User: Which surface of the regulatory protein RecX from Chromatiales does this minibinder cover?

Target: MDDEKRRRLDCEKRAVGLLARREHSRLELARKLADRGFAADEVDPVLDRLVEEGWQSDRRYAESLIRARAARRYGPDRIANELAQQGVDEGVASEAFAAEPQDWAELAREQLLARFREPPADFPDRARRHRHLVRRGFPPDLSHELAGWWPDEDVGPDFP

Starting binder: MLTESEIEFEILLAILRIIDAIEANGISTVYARKAFMEAFTEVSSYDFDPEPDREFERKYFGSSSDIDR

The predicted pose of the binder on its target:
């Protein structure tokens, strides 16, 4: 009893300490606790309680990840794959995308400006830009549309 | 009376409440989280192996060039 209570408290302290550092998905948190030597029958009740009390949330984790990846101009397809790898249910991920709306077309345009210095010169260059956007996780249709895009000369980069 | 370990757990929960309040006001907590946990582990018996700052930064603010290069 006292040893089991102590092990449970140690597991709780580790879990809360991890959450204090950043949001975690339930699966990521479970993996880290297992790496610290806690068995699944010790981990699951702790995580159930932290979820119930609102300390752990896959929704908040997903929202945080979407913000962080969009800030680096990653597209939604890559973000969705990362969420799935971290055990976030598709429904929760979909709701998080809706709660953290991003202008994916604008982010893709910004990524093109960050990577390329000139308008697309020819078809091979447009194909290269298309592949680049797809690799960043932008949807194939959007990536195809923007592969030939370049800002108008009159719209200079000087202003917000 | 609360044991040292129980007090440490309550302090960790209080840190989370502060972080939640800061985030609810739209303020980034990345550095506040780091500062709270560093201070806590320095003055307590809590045996915490913190996630390296570089790994945290990669996961949430990672290099945009990882795929492009």
């Amino acid at each position: 009893m006292d040893d089991e209570k102590r092990r449970r408290l140690d597991c709780e302290k580790r879990a809360v300490g991890l959450l204090a550092r950043r949001e975690h998905s339930r699966l990521e948190l479970a993996r880290k606790l297992a790496d610290r030597g806690f068995a699944a029958d010790e981990v699951d009740p702790v995580l159930d309680r932290l979820v119930e009390e609102g300390w752990q949330s896959d929704r908040r984790y997903a929202e945080s990840l979407i913000r962080a990846r969009a800030a680096r101009r990653y597209g939604p397809d890559r973000i969705a794959n990362e969420l799935a790898q971290q055990g976030v249910d598709e429904g929760v991920a979909s709701e998080a995308f809706a709660a953290e709306p991003q202008d994916w077309a604008e982010l893709a345009r910004e990524q093109l400006l960050a990577r390329f210095r000139e308008p697309p010169a020819d078809f091979p260059d447009r194909a290269r830009r298309h592949r680049h956007l797809v690799r960043r996780g932008f949807p194939p249709d959007l990536s195809h549309e923007l592969a030939g895009w370049w800002p108008d000369e009159d719209v200079g980069p000087d202003f917000p | 009376m609360l044991t040292e370990s129980e007090i440490e757990f309550e302090i960790l929960l209080a840190i989370l409440r502060i972080i939640d309040a800061i985030e609810a006001n739209g303020i980034s907590t990345v550095y506040a989280r780091k500062a709270f946990m560093e201070a806590f582990t320095e003055v307590s018996s809590y045996d915490f192996d913190p996630e390296p700052d570089r790994e945290f930064e990669r996961k949430y603010f990672g290099s945009s060039s990882d795929i492009d290069r």

Reply: It covers a mostly helical face of RecX, where a hydrophobic patch of Val16, Leu19, Ala20 and Trp55 lies beside basic residues such as Lys13, Arg14, Arg21 and Arg22. All structures and outcomes here come from comparing computed models, not from measurement. Each variant of the binder is judged against the reference, the best design so far.

User: Binder Leu16 sits against all of that patch. Does mutating leucine 16 to aspartate gain or lose affinity?

Reply: It loses predicted affinity, and the variant has no reliable bound position. Burying a carboxylate among hydrophobic groups is probably costly.

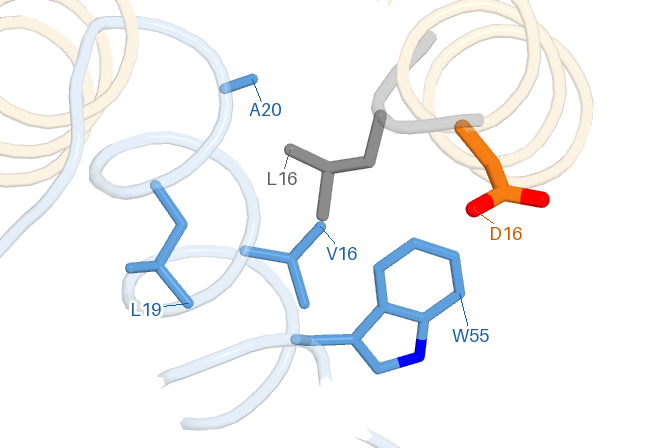
Leucine 16 to aspartate, overlaid on the reference pose, with the old side chain gray, the new one orange, and target Val16, Leu19, Ala20 and Trp55 blue. These views use one predicted model apiece and draw its polar contacts as dashes; the text follows the consensus of the predictions, so the two can differ.

User: Binder Asp20 grazes target Trp55, while binder Arg33 lies along target Ala20, Arg21 and Arg22 and hydrogen-bonds to the backbone of Leu19 and Ala20. Does changing aspartate 20 to serine and arginine 33 to valine damage the interface?

Reply: Yes, binding is predicted to suffer, and the pose is uncertain. Valine cannot replace the arginine's hydrogen bonds, a plausible cause, though the two mutations are not separated.

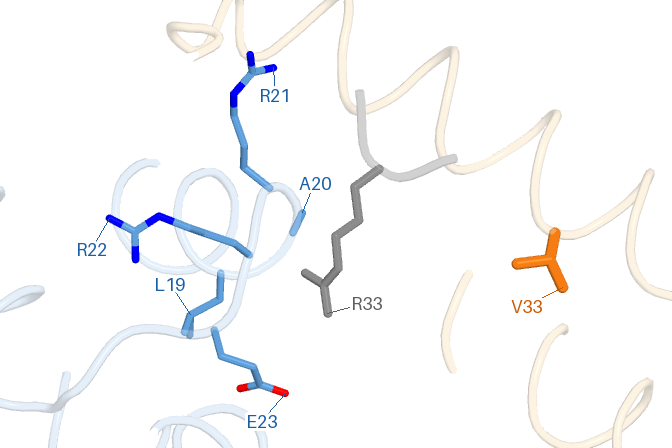
Arginine 33 to valine, overlaid on the reference pose beside target Leu19 through Glu23.

User: Binder Met37 rests on target Gly17 and Ala20. With methionine 37 to threonine, is binding stronger or weaker?

Reply: Weaker in the prediction, with no dependable placement. Threonine may be too short to fill the space above these small target residues.

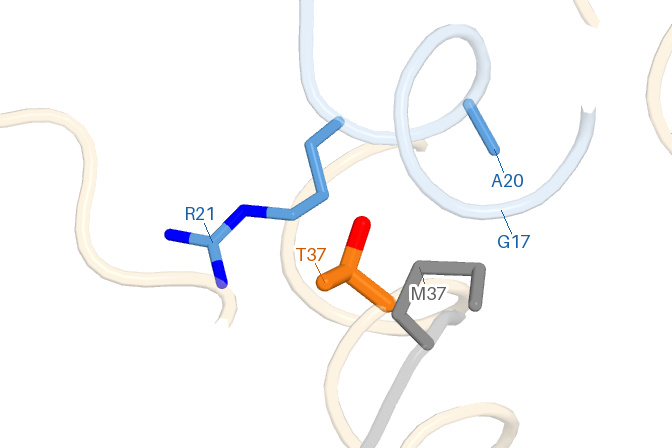
Methionine 37 to threonine, with target Gly17, Ala20 and Arg21.

User: Binder Tyr46 leans on target Lys13 and hydrogen-bonds to its backbone. What does tyrosine 46 to aspartate do to affinity?

Reply: Modelled affinity falls, and the new contacts cannot be trusted. Although the nearby target surface is basic, a negative charge apparently cannot substitute for the ring's reach and packing.

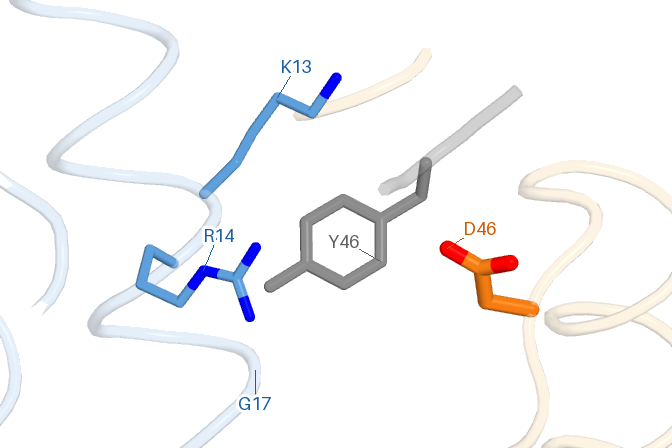
Tyrosine 46 to aspartate, overlaid on the reference pose near target Lys13, Arg14 and Gly17.

User: Binder Arg17 lies against target Trp55, and binder Ser64 just reaches target Arg72. Is it harmful to combine arginine 17 to methionine with serine 64 to aspartate?

Reply: Yes, binding is expected to suffer, and no clear pose emerges. Arginine often stacks well on tryptophan, so losing it may matter, but either mutation could be responsible.

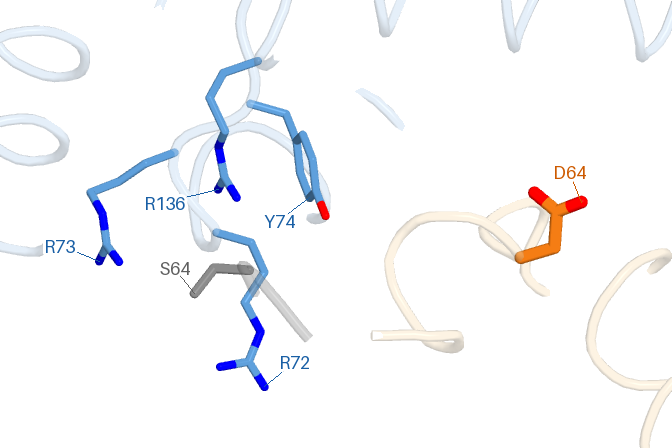
Serine 64 to aspartate, overlaid on the reference pose near target Arg72, Tyr74 and Arg136.

User: Binder Glu6 only brushes target Lys5 and Leu9. Stronger or weaker with glutamate 6 to threonine?

Reply: Weaker, as computed, with an uncertain placement. Such faint contacts do not explain this, though threonine's lower preference for helices might contribute.

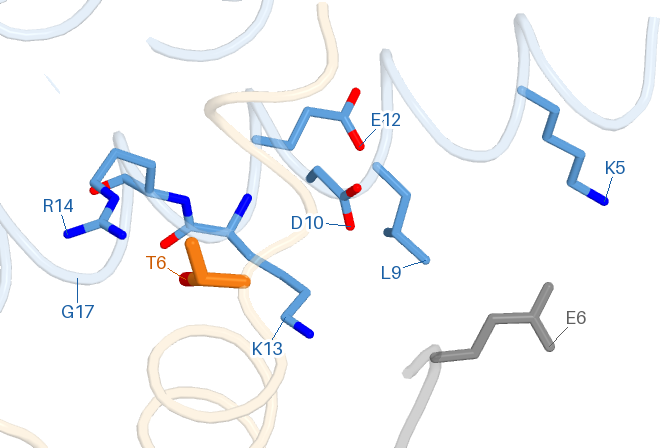
Glutamate 6 to threonine, overlaid on the reference pose near target Lys5, Leu9 and Lys13.

User: Binder Tyr60 touches target Arg22 and Tyr61, hydrogen-bonding to Arg22 and the Glu23 backbone. How does affinity respond to tyrosine 60 to phenylalanine, together with arginine 17 to tyrosine at the contact with target Trp55?

Reply: Predicted affinity drops, leaving the pose unresolved and the starting design still the reference. The missing hydroxyl could cost hydrogen bonds, or the binder may need Arg17, but neither change is isolated.

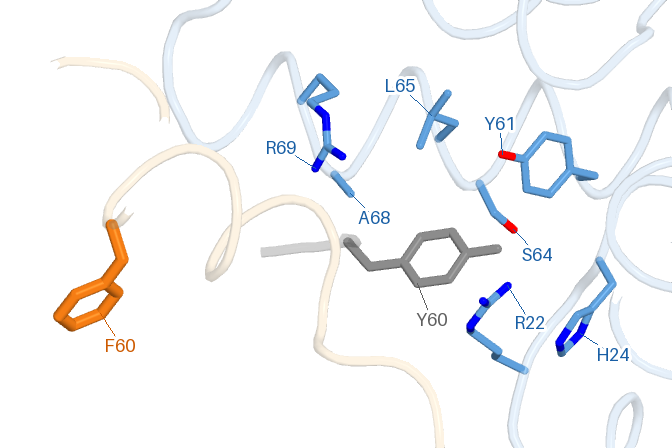
Tyrosine 60 to phenylalanine, overlaid on the reference pose near target Arg22, Tyr61 and Ala68.

User: Binder Lys59 forms a salt bridge with target Glu28 but sits near the target's positive Arg22, and its backbone hydrogen-bonds to target Arg69. Does lysine 59 to phenylalanine damage the interface?

Reply: No, predicted binding benefits greatly, and this becomes the reference. The ring packs against target Arg22, Tyr61, Leu65 and Ala68, and the backbone bond remains. Covering that surface while removing a repulsion probably outweighs the lost salt bridge. Elsewhere, binder Arg33 and Glu55 gain salt bridges to target Glu23 and Arg22 respectively, and binder Met37 reaches target Arg21.

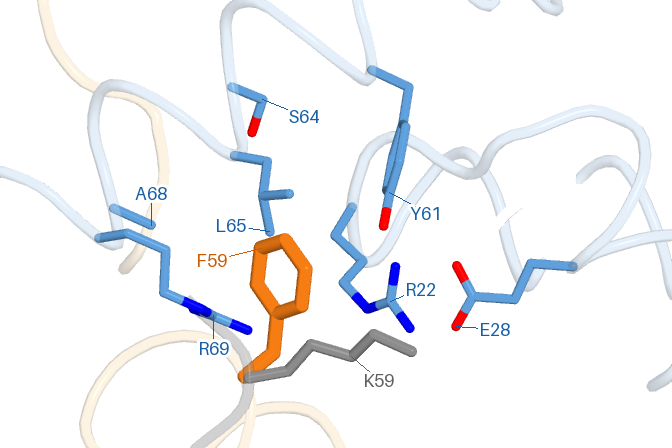
Lysine 59 to phenylalanine, with target Arg22, Glu28, Tyr61, Leu65 and Ala68.

User: Binder Phe9 nestles among target Leu9, Glu12, Lys13 and Val16. Does phenylalanine 9 to tyrosine make binding stronger or weaker?

Reply: Stronger in the model, so the mutation is carried forward. Tyrosine touches the same residues, while binder Asp49 loses its salt bridge to target Arg36. These contacts do not explain the gain, although a hydroxyl may suit this partly polar site.

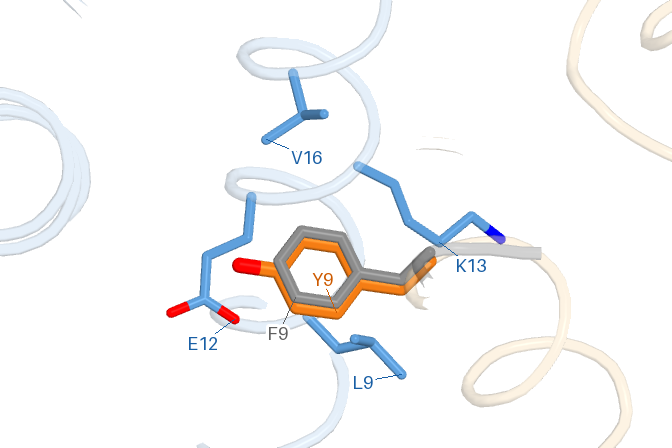
Phenylalanine 9 to tyrosine, with target Leu9, Glu12, Lys13 and Val16.

User: Ile67, in the binder's tail, contacts target Tyr74, Arg78, Arg135 and Arg136. Does isoleucine 67 to aspartate gain or lose affinity?

Reply: Neither; predicted affinity is conserved, and the reference stays. A salt bridge to target Arg136 replaces the packing, perhaps an even trade.

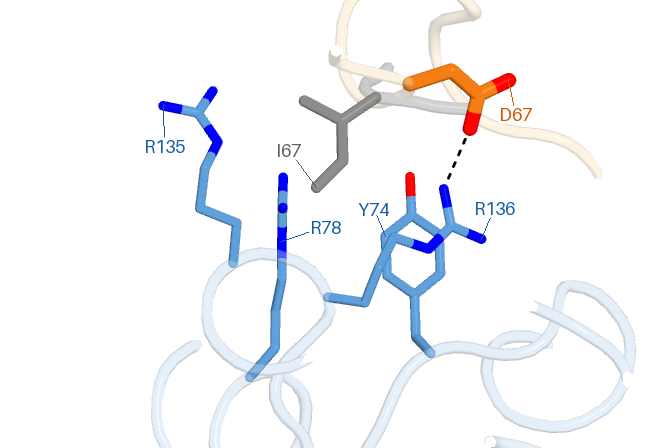
Isoleucine 67 to aspartate, with target Tyr74, Arg78, Arg135 and Arg136.

User: Binder Asp66 skims target Tyr74. Does aspartate 66 to glutamate hurt?

Reply: No, binding is expected to hold, though the mutation is not kept. The longer side chain forms a salt bridge with target Arg72, and binder Asp49 regains target Arg36. Such pairs may add little where water competes for them.

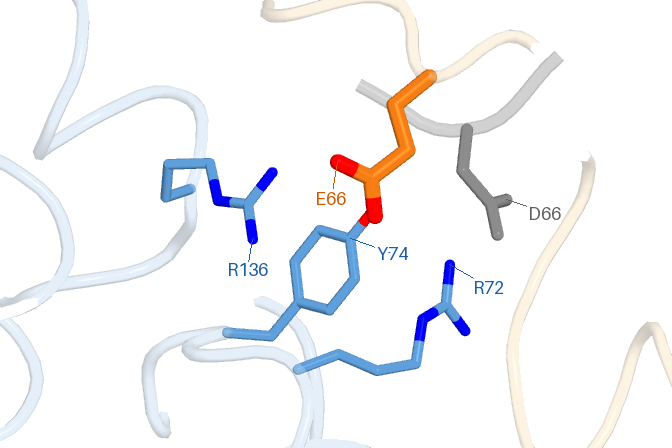
Aspartate 66 to glutamate, with target Arg72, Tyr74 and Arg136.

User: Binder Asp20 has little contact with target Trp55, as does binder Pro52 with target Arg21. Stronger or weaker with aspartate 20 to arginine plus proline 52 to glutamate?

Reply: Stronger, by prediction, and both enter the reference. Glu52 forms a salt bridge with target Arg14 and rests on target Leu18, whereas Arg20 approaches the like-charged target Arg60. Binder Tyr46 gains a hydrogen bond to target Arg14 and contact with Gly17, and binder Asp49 pairs with target Arg36. Glu52 looks the likelier contributor, but the credit cannot be divided.

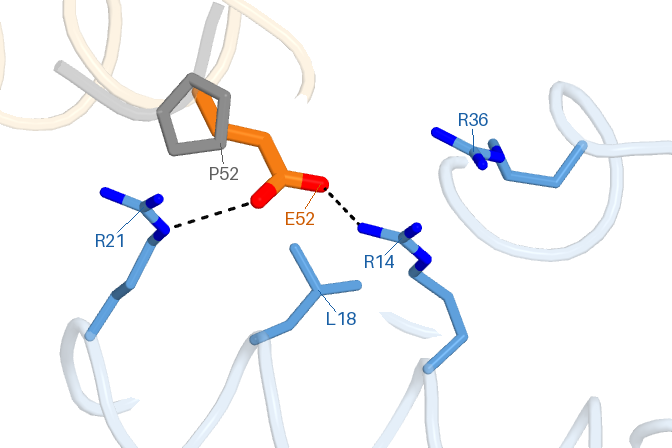
Proline 52 to glutamate, with target Arg14, Leu18, Arg21 and Arg36.

User: Binder Ile67 now packs only against target Tyr74. Does isoleucine 67 to aspartate change affinity in this setting?

Reply: Computed affinity is again about the same, so isoleucine stays. The aspartate pairs with target Arg72 this time, suggesting an adaptable tail that gains little from any one partner.

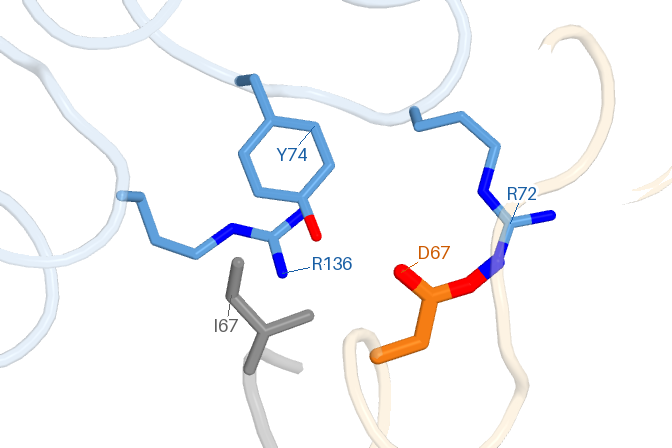
Isoleucine 67 to aspartate, with the old binder overlaid on the new pose near target Arg72, Tyr74 and Arg136.

User: Binder Tyr9 still meets target Leu9, Glu12, Lys13 and Val16. Does tyrosine 9 to tryptophan damage the interface?

Reply: Yes, modelled binding suffers. The neighbours are unchanged, so the cause is unclear; the larger ring may fit less comfortably.

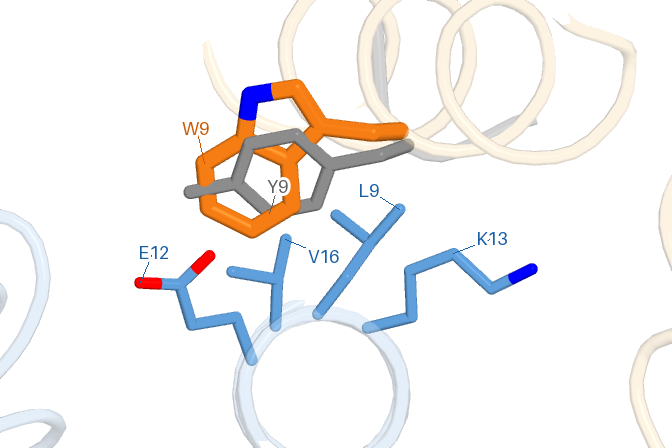
Tyrosine 9 to tryptophan, with target Leu9, Glu12, Lys13 and Val16.

User: Binder Arg58 lies at the fringe of target Arg69 and Arg72. Is binding stronger or weaker after arginine 58 to glutamate?

Reply: Neither; it is predicted to be about equal, and the reference stands. Glu58 hydrogen-bonds to target Arg72 through its own backbone, and binder Arg20 settles against target Arg60. The side chain at 58 probably contributes little.

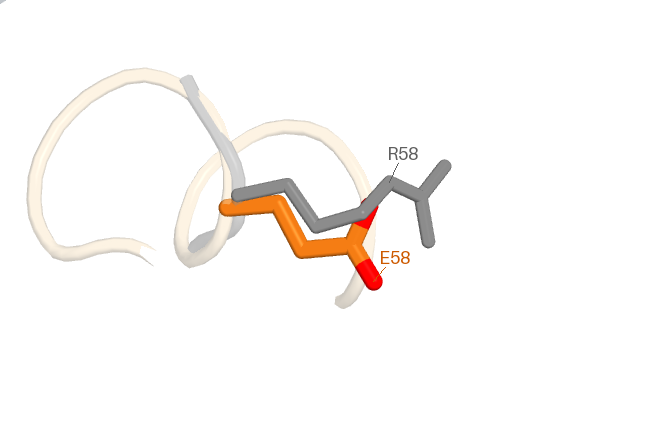
Arginine 58 to glutamate, with no target residue near enough to draw.

User: Binder Leu12 covers target Lys13, Val16 and Gly17. Does leucine 12 to valine gain or lose affinity?

Reply: It loses affinity in the prediction. Valine reaches only target Val16, and binder Tyr46 loses its hydrogen bond to target Arg14. Leucine's extra length seems important for spanning this helix surface.

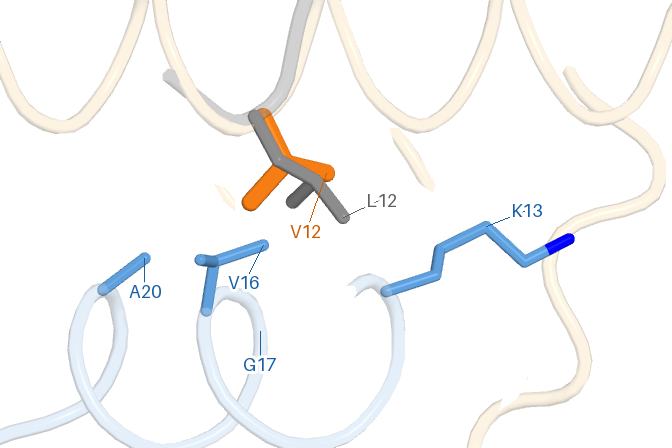
Leucine 12 to valine, with target Lys13, Val16, Gly17 and Ala20.

User: Binder Tyr46 lies over target Arg14 and Gly17, hydrogen-bonding to the arginine. Does tyrosine 46 to proline harm binding?

Reply: Yes, it is expected to. Proline makes no lasting contact, and binder Met37 slips off target Gly17. As with aspartate here, losing the long aromatic side chain is the likely cost.

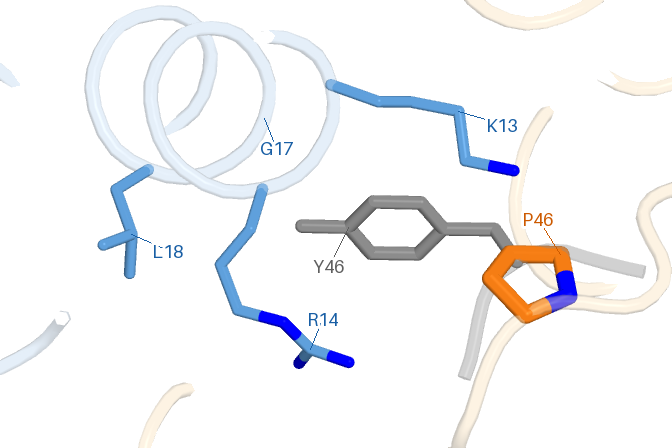
Tyrosine 46 to proline, with target Lys13, Arg14, Gly17 and Leu18.

User: Binder Arg20 is near target Arg60, and binder Phe59 sits among target Arg22, Tyr61, Leu65 and Ala68. Stronger or weaker with arginine 20 to asparagine and phenylalanine 59 to leucine?

Reply: Far weaker, as modelled. Leu59 retains only target Arg22, and Asn20 scarcely meets target Trp55. Binder Ser5 and Glu8 lose their bonds to target Lys13, although binder Phe36 and Phe40 pick up contacts. Reduced packing at 59 would fit the earlier gain from phenylalanine alone, but position 20 may share the blame.

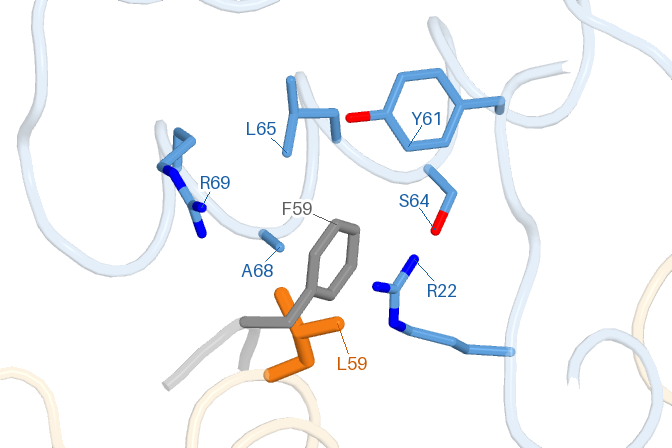
Phenylalanine 59 to leucine, with target Arg22, Tyr61, Leu65 and Ala68.

User: Binder Asp68 brushes target His132, and binder Arg69 grazes target Arg115 and Arg135. Is affinity gained or lost with aspartate 68 to tyrosine and arginine 69 to phenylalanine?

Reply: Neither; computed affinity is conserved, and the reference is unchanged. Neither ring finds a stable partner, perhaps because the chain end is mobile.

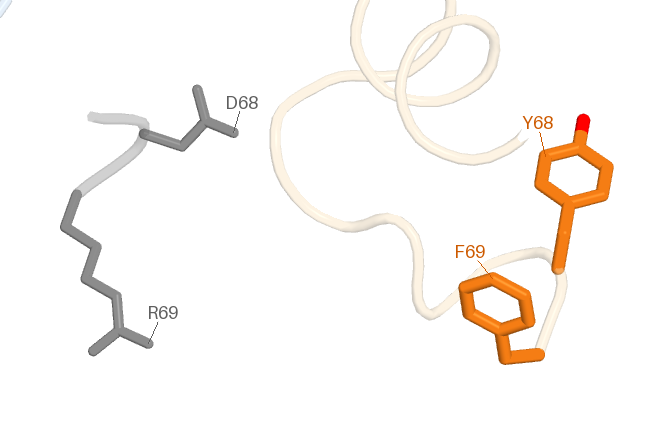
Aspartate 68 to tyrosine and arginine 69 to phenylalanine, with the old binder overlaid on the new pose and no target residue near enough to draw.

User: Which design ranks highest overall?

Reply: The one combining lysine 59 to phenylalanine, phenylalanine 9 to tyrosine, aspartate 20 to arginine and proline 52 to glutamate. Its predicted binding is far better than the starting design's, with a confidently modelled interface.

Its sequence: MLTESEIEYEILLAILRIIRAIEANGISTVYARKAFMEAFTEVSSYDFDPEEDREFERFYFGSSSDIDR

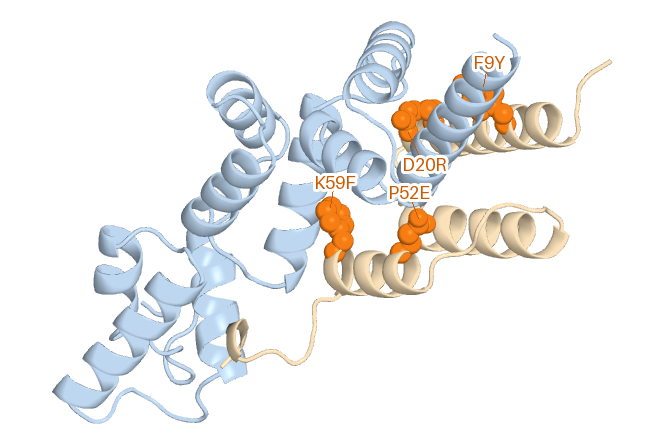
The whole complex, with the target pale blue, the binder pale orange and side chains that differ from the start as orange spheres.

User: What does this target want from a binder?

Reply: The predictions favor well-fitted packing, most clearly from binder Phe59 against target Arg22, Tyr61, Leu65 and Ala68. Along the target helix bearing Val16 and Gly17, they favor a binder with tyrosine at 9 and 46, leucine at 12 and 16, and methionine at 37. Evidence from paired mutations more tentatively supports binder Arg17, Arg33, Tyr60, and Glu52 together with Arg20.

They disfavor aspartate at binder position 16, shorter side chains at 12, 37 and 46, tryptophan at 9 and threonine at 6. Although this face is rich in arginine, new salt bridges from the binder's tail bring no clear predicted benefit.